Biochemist: The target is a response regulator receiver from Pseudomonadota, with the sequence: MAASKILVVDDSPVELQHLKGIVEEAGYQVVTASNGKEALEKAKSFHPDVILMDVVMDGVDGFEACRNITSDQSTANIPVFFVTSKNQKADRVWGELQGGKGMITKPYTSDQILQAINEA

The starting minibinder is: NNNNASPASFKKLKKKAKKLVKKVVKAIKKASGGIITDATLAALEKKLIKELAEIVDKFKAKGDFRGAIEDIEETIEQFLGHFEKYLKEMQ

The two are predicted to dock like this:
């Protein structure tokens, strides 16, 4: 069975709703989180098939949230793709070291998002 | 000016960048106090070497030796910033 449930994480209500809309229009069930702590909680409670994660968030940022998810046995198998304004080479290296599967730079297209979900 | 922007100069820069990554990884290992595994450090080394080699190739195509040096330095500094933040998170 291909991925069906997607967790979208962003502390910007506008960005969160935009990405949620793209993913819902493609036919996926979407759960949302507005911070890195909530992202881990939702990963554990809803068992998403893929996580789309912003990095720049207050408190637990996306890199730390990704590390928490990938180091917890109950959620370690869930692929995390970063969707973020961070676009430096160092950001891509660091994200991979935290267990992320890839990084999509804002602004993005619907095709980039859907391709990442399908590659998971 | 061949000496500053020649293909040989960029090849030497790749070798220096590889040595720099090895020094950075060694410093990260020391600063981490054993929190980061040797396997993770090896993966870091490989990925950073790859990224810096790509920087050199990009600027070699432009003939911009100084741009290569500056981008390498900036990339390492930004990466160390991520690591510093990571260490603070472990406190």
């Amino acid at each position: 069975m291909a991925a069906s449930k997607i967790l979208v994480v962003d502390d910007s209500p506008v960005e969160l709703q935009h990405l949620k809309g793209i993913v819902e229009e493609a036919g996926y069930q979407v759960v949302t989180a507005s911070n890195g702590k909530e992202a881990l909680e939702k990963a554990k409670s809803f068992h998403p098939d893929v996580i789309l994660m912003d990095v720049v968030m207050d408190g637990v940022d996306g890199f730390e949230a990704c590390r928490n998810i990938t180091s917890d046995q109950s959620t370690a198998n869930i692929p995390v793709f970063f969707v973020t304004s961070k676009n430096q080479k160092a950001d891509r290296v660091w994200g991979e070291l935290q267990g992320g599967k890839g990084m999509i730079t804002k602004p993005y297209t619907s095709d980039q998002i859907l391709q990442a979900i399908n590659e998971a | 000016n061949n000496n500053n922007a020649s293909p040989a100069s960029f090849k030497k820069l790749k070798k220096k960048a590889k040595k720099l990554v090895k020094k950075v990884v060694k410093a990260i290992k020391k600063a981490s106090g054993g929190i980061i595994t040797d396997a993770t450090l090896a993966a870091l080394e490989k990925k950073l070497i790859k990224e810096l080699a790509e920087i050199v190739d990009k600027f070699k195509a432009k003939g911009d030796f100084r741009g290569a040096i500056e981008d390498i330095e900036e990339t390492i500094e930004q990466f160390l910033g991520h690591f510093e933040k990571y260490l603070k998170e472990m406190q």

Structural biologist: Every structure and outcome here is a computed prediction, and none is a measurement.

Biochemist: What does F79W do in the binder's third helix?

Structural biologist: It ranks worse, so the starting design remains the incumbent, the best so far. The binder's Phe79 rests against a hydrophobic patch formed by the target's Val93, Trp94 and Leu97. With tryptophan, the binder cannot be placed reliably, which suggests that the larger ring fits this patch poorly.

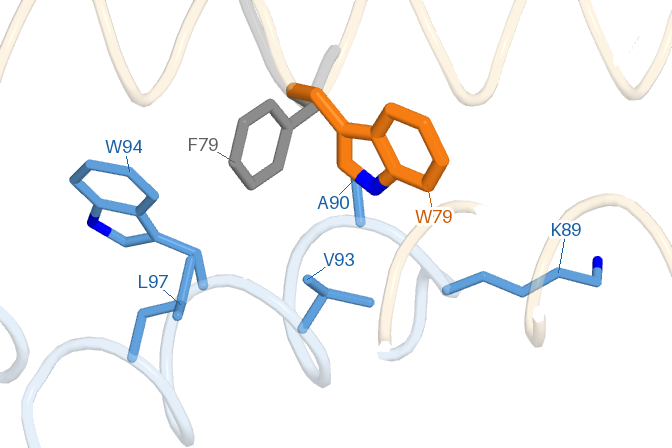
F79W laid onto the earlier design's pose, with the old side chain gray, the new one orange and target residues, including Val93, Trp94 and Leu97, blue. Each close-up shows one of several predicted models, with close polar atoms joined by dashes; the description keeps to bonds found in a majority of the models.

Biochemist: And T40F, in the second helix?

Structural biologist: Predicted binding is stronger, and this candidate becomes the incumbent. Threonine only grazes the target's Leu97, whereas phenylalanine lies against both Trp94 and Leu97. Elsewhere, the binder's Phe83 gains contact with target Trp94, while its Leu48 loses contact with target Val93. The ring probably helps by covering hydrophobic surface that threonine cannot reach.

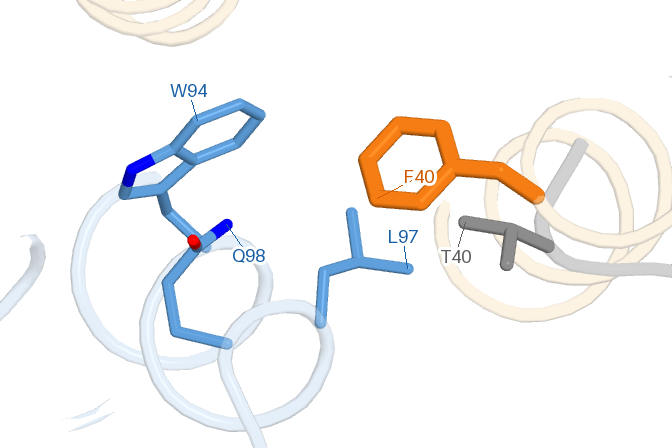
T40F beside the target's Trp94, Leu97 and Gln98.

Biochemist: With Phe40 carried forward, how does Q78D fare?

Structural biologist: It ranks far worse. Gln78, on the binder's third helix, leans on the target's Gln88, and the aspartate candidate has no dependable bound arrangement. A shorter, charged side chain may be a poor substitute for a neutral amide at that contact.

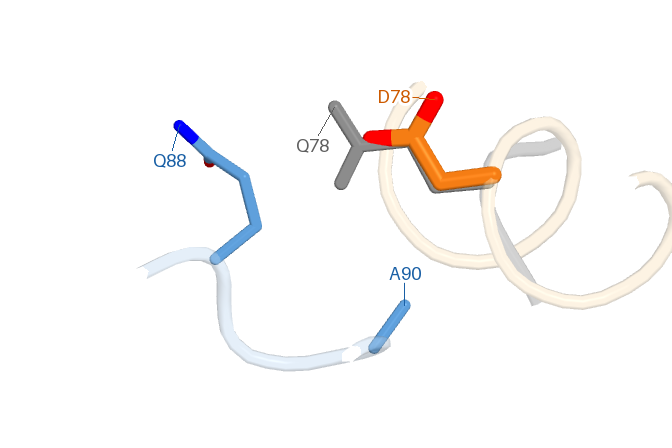
Q78D with the target's Gln88 and Ala90.

Biochemist: What about K85G, further along that helix?

Structural biologist: Predicted affinity is lower. The binder's Lys85 forms a salt bridge with the target's Asp61, while glycine keeps no consistent contact with the target. Losing the charge pair is the likely cost, and glycine's flexibility may also loosen the helix.

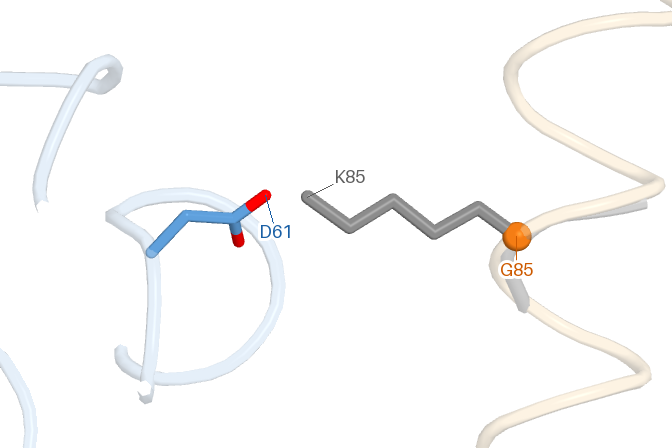
K85G near the target's Asp61.

Biochemist: What happens with H82W?

Structural biologist: Predicted binding is much weaker. His82, in the binder's third helix, nestles among the target's Phe63, Ala90 and Trp94 and forms a hydrogen bond with its Asp91. The tryptophan candidate's position on the target is uncertain, and I would infer that the double ring is too bulky for this site.

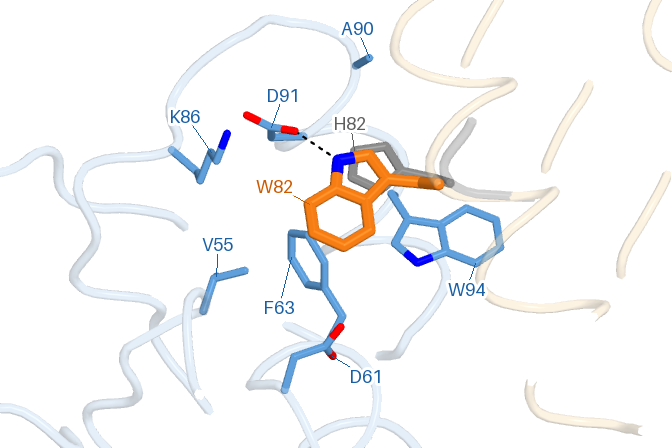
H82W among the target's Phe63, Ala90, Asp91 and Trp94.

Biochemist: And H82F at the same position?

Structural biologist: That change is expected to hurt. Phenylalanine touches the target's Phe63, Ala90, Asp91 and Trp94, but cannot make histidine's hydrogen bond to Asp91, which plausibly explains the loss. There are also shifts around the target's Lys89: it loses a salt bridge with the binder's Asp71 and is no longer close to the binder's Lys58.

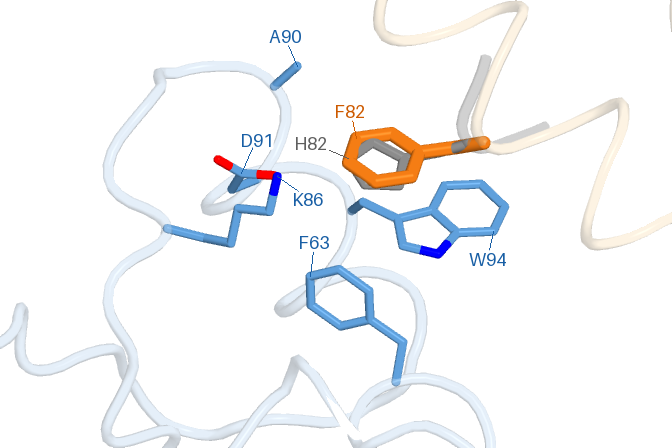
H82F with the target's Phe63, Ala90, Asp91 and Trp94.

Biochemist: How does E51Q, in the second helix, compare with the incumbent?

Structural biologist: It ranks worse. Glutamate and glutamine both sit against the target's Lys89 and Val93, so the contacts alone do not explain the difference. Perhaps a negative charge is useful near that lysine even without a salt bridge.

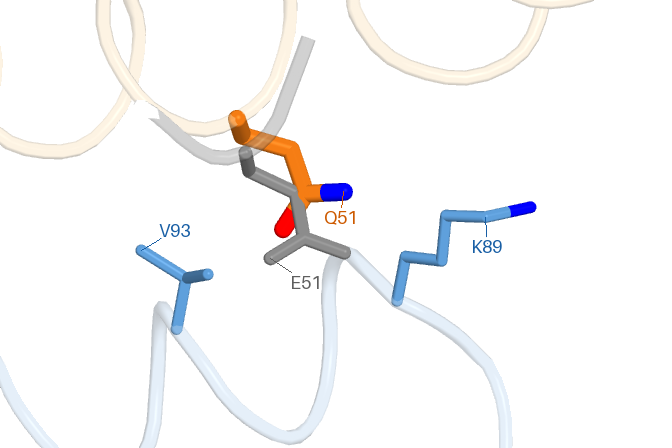
E51Q beside the target's Lys89 and Val93.

Biochemist: What does E51D give?

Structural biologist: Much lower predicted affinity. The binder's Glu51 reaches the target's Lys89 and Val93, but with aspartate no trustworthy complex emerges. Since aspartate keeps the charge and is one carbon shorter, length seems to matter here too.

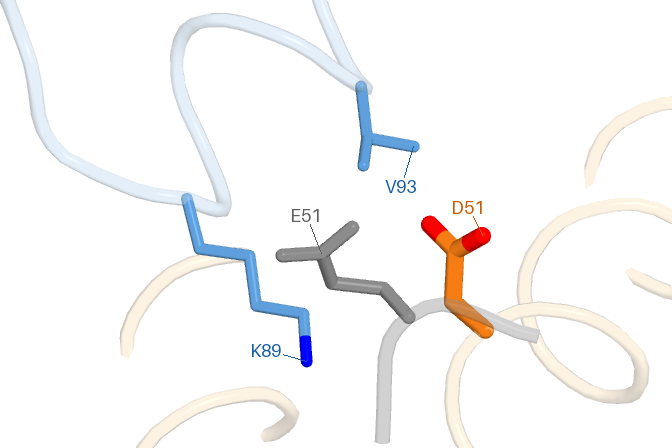
E51D near the target's Lys89 and Val93.

Biochemist: What about E89P, near the end of the binder's third helix?

Structural biologist: Predicted binding is sharply reduced. The binder's Glu89 makes a salt bridge with the target's Arg67 and touches its Glu64, although it lies near the like charges of target Asp61 and Glu64. With proline, the docking is unresolved. Proline removes the charge and lacks the backbone hydrogen that a helix uses for bonding, and either could contribute.

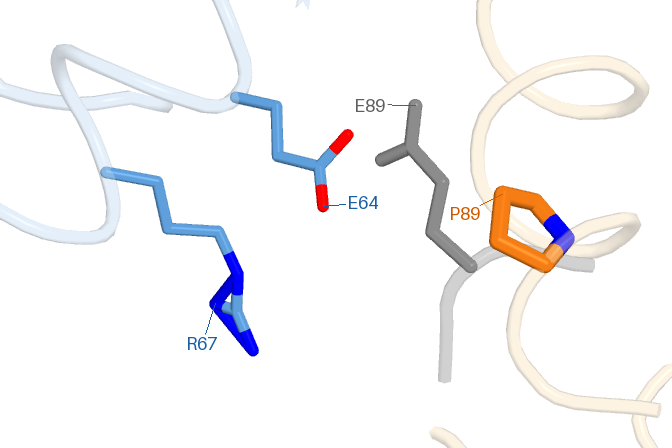
E89P with the target's Glu64 and Arg67.

Biochemist: How does F40Y do?

Structural biologist: Predicted binding is weaker. Tyrosine makes a hydrogen bond to the target's Gln98 but gives up phenylalanine's packing against Trp94 and Leu97. The new polar contact apparently does not repay the lost hydrophobic ones.

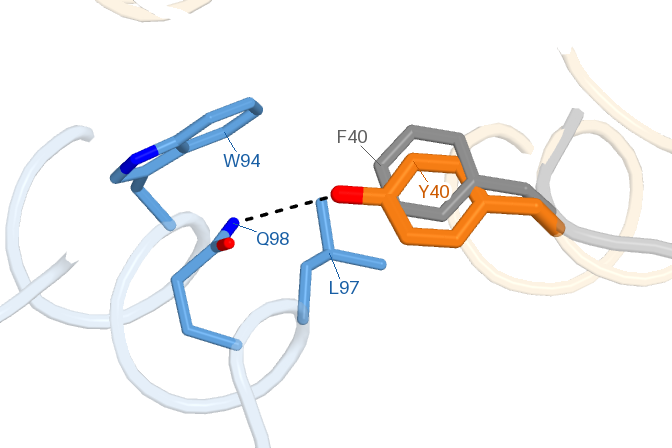
F40Y beside the target's Trp94, Leu97 and Gln98.

Biochemist: And D71F, in the third helix?

Structural biologist: It ranks far worse. In the incumbent, the binder's Asp71 forms a salt bridge with the target's Lys89. Phenylalanine cannot supply that negative charge, which may be why this candidate finds no convincing position on the target.

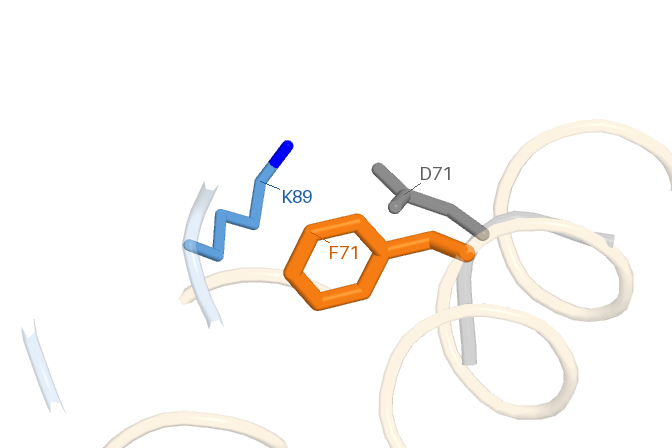
D71F laid onto the earlier design's pose, near the target's Lys89.

Biochemist: What is the effect of H82D?

Structural biologist: It is expected to hurt badly. Histidine's packing and hydrogen bond give way to a complex too uncertain to interpret. Aspartate would remove the ring from beside the target's Phe63 and Trp94 and put a negative charge next to its Asp91, both probably unfavorable.

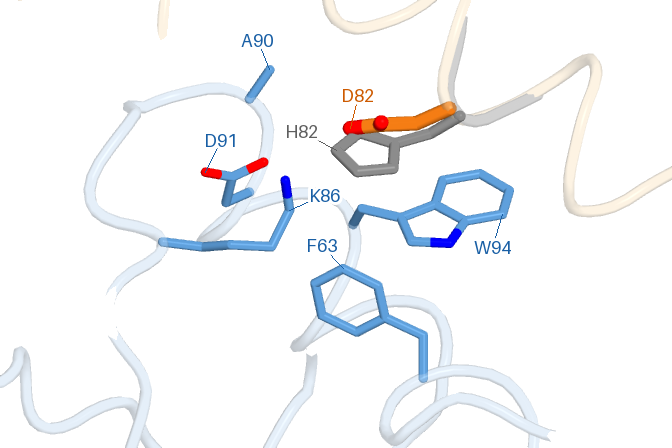
H82D overlaid on the earlier design's pose, with the target's Phe63, Asp91 and Trp94.

Biochemist: Where does F79K land?

Structural biologist: Its predicted affinity is far lower. The binder's Phe79 covers the target's Val93, Trp94 and Leu97, and the lysine candidate has no reliable placement. Burying a charge against that nonpolar patch would presumably be costly. Taken with the tryptophan result, this suggests that both size and hydrophobicity count.

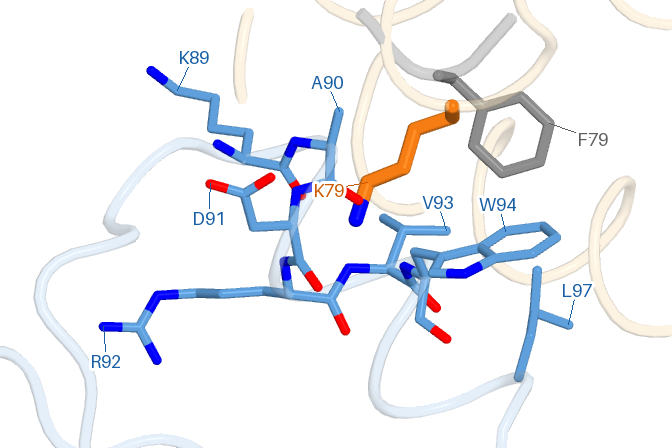
F79K laid onto the earlier design's pose, by the target's Val93, Trp94 and Leu97.

Biochemist: What comes of F40M?

Structural biologist: Predicted binding is reduced. Methionine keeps phenylalanine's contact with the target's Leu97 but loses the one with Trp94. A flexible hydrophobic chain seems to span the two less well than a flat ring.

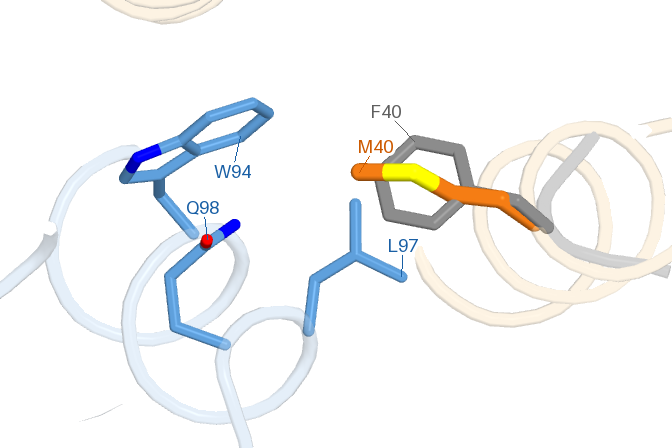
F40M with the target's Trp94, Leu97 and Gln98.

Biochemist: And K58E, in the second helix?

Structural biologist: Predicted binding is much stronger, making this the new incumbent. The binder's Lys58 holds a positive charge close to the target's Lys89, whereas glutamate forms a salt bridge with it. The gain is probably so large because one change both removes a repulsion and adds an attraction.

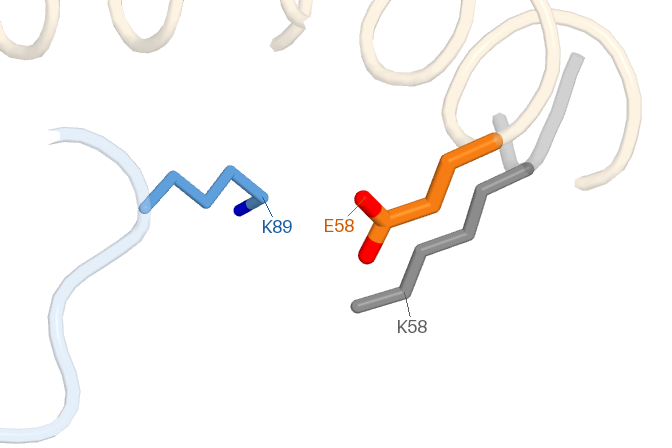
K58E beside the target's Lys89.

Biochemist: With Phe40 and Glu58 now in the binder, what does F40V do?

Structural biologist: It ranks far worse. Phenylalanine lies on the target's Trp94 and Leu97, while valine makes no lasting target contact. The binder's Phe83 also loses its contact with target Trp94. Valine is hydrophobic, but like the original threonine it is short and branched, and probably lacks the reach.

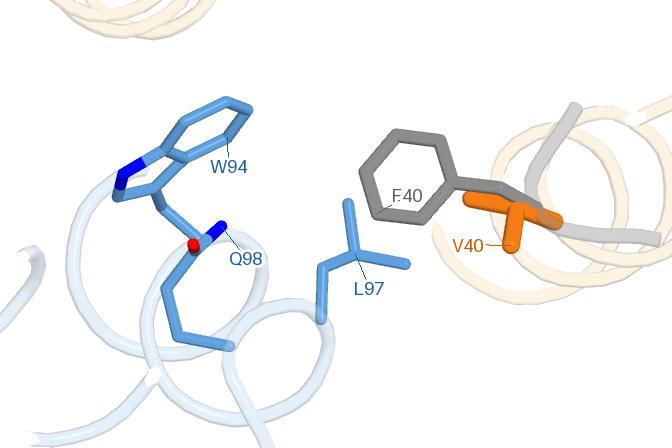
F40V near the target's Trp94, Leu97 and Gln98.

Biochemist: How about H82Y?

Structural biologist: Predicted affinity is much lower. Tyrosine touches the target's Phe63, Ala90, Asp91 and Trp94 and, like histidine, forms a hydrogen bond with Asp91, so the contacts do not account for the drop. One possibility is that the longer side chain makes that bond only at the cost of a strained fit.

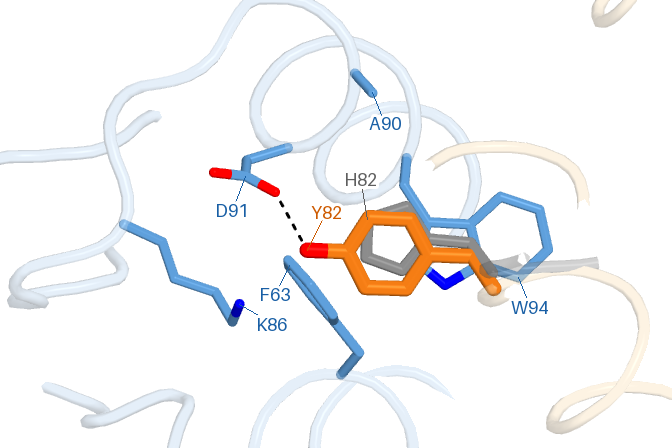
H82Y among the target's Phe63, Ala90, Asp91 and Trp94.

Biochemist: What does L44M do in the second helix?

Structural biologist: Predicted binding is improved, and the candidate takes over as incumbent. Leucine and methionine both rest on the target's Leu97, but with methionine the binder's Leu48 regains contact with target Val93. The unbranched side chain may let the helix settle a little differently against the target.

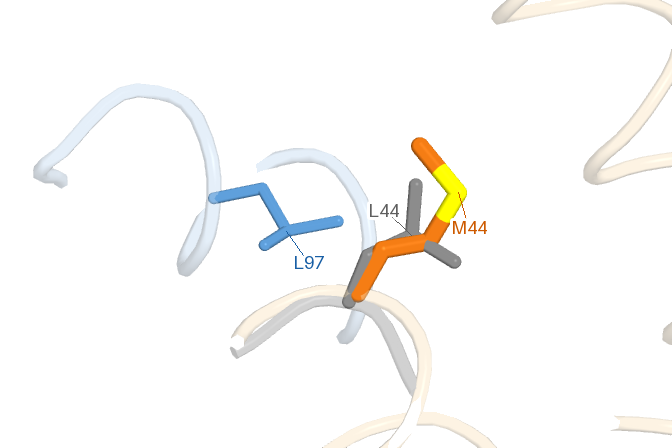
L44M beside the target's Leu97.

Biochemist: And M44I, made from that incumbent?

Structural biologist: Predicted binding is essentially unchanged, so methionine stays. Isoleucine also touches the target's Leu97, while the binder's Leu48 loses its contact with target Val93. Since that loss has little effect, the Leu48 contact is unlikely to be the whole reason methionine ranks above leucine.

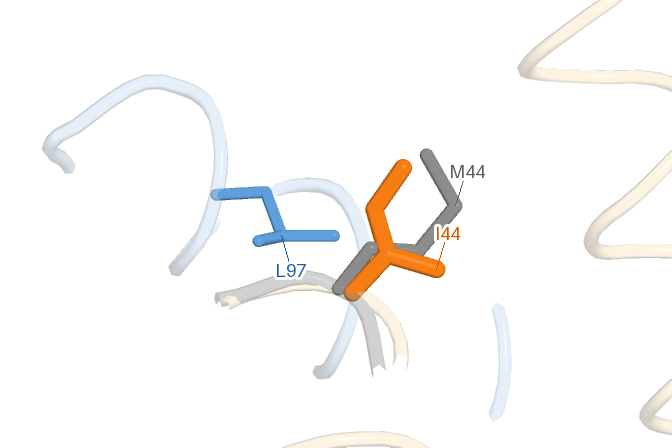
M44I with the target's Leu97.

Biochemist: Which design is best overall?

Structural biologist: The one carrying T40F, L44M and K58E, which ranks far better than the start and has a confidently predicted interface. Its sequence is: NNNNASPASFKKLKKKAKKLVKKVVKAIKKASGGIITDAFLAAMEKKLIKELAEIVDEFKAKGDFRGAIEDIEETIEQFLGHFEKYLKEMQ

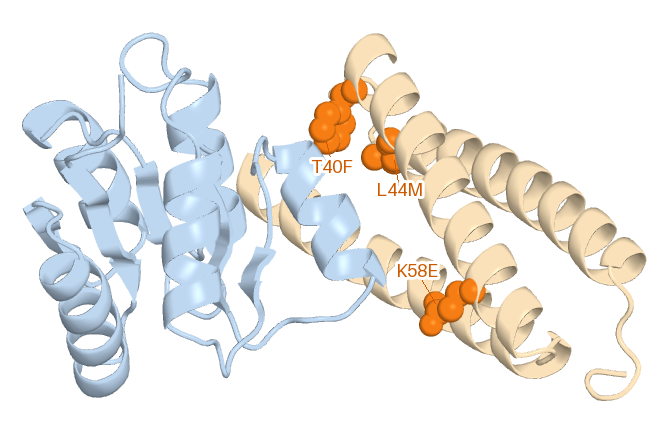
The whole final complex, with the target pale blue, the binder pale orange and the side chains changed by T40F, L44M and K58E as orange spheres.

Biochemist: So what does this target want from a binder?

Structural biologist: The predictions favor hydrophobic cover for the target's Val93, Trp94 and Leu97, supplied by the binder's second and third helices. That means phenylalanine at binder positions 40 and 79, and methionine or isoleucine at 44. The binder's Leu48, Phe83 and Tyr86 also touch this patch, though no candidate changes them. At binder position 82 they favor histidine, a compact ring that packs by the target's Phe63 and Trp94 while forming a hydrogen bond with its Asp91.

Around that core, they favor complementary charges. The binder's Glu58 and Asp71 pair with the target's Lys89, with binder Glu51 packed alongside, while the binder's Lys85 and Glu89 pair with the target's Asp61 and Arg67, respectively. Glutamine is preferred to aspartate at binder position 78.

In the binder, the predictions argue against a positive charge at 58, a shortened or neutral side chain at 51, and a ring in place of the acid at 71. They also disfavor tryptophan or lysine at 79, larger aromatics or aspartate at 82, and tyrosine, methionine or short branched residues at 40. Glycine at 85 and proline at 89, each replacing a salt-bridging residue within a helix, are expected to hurt as well.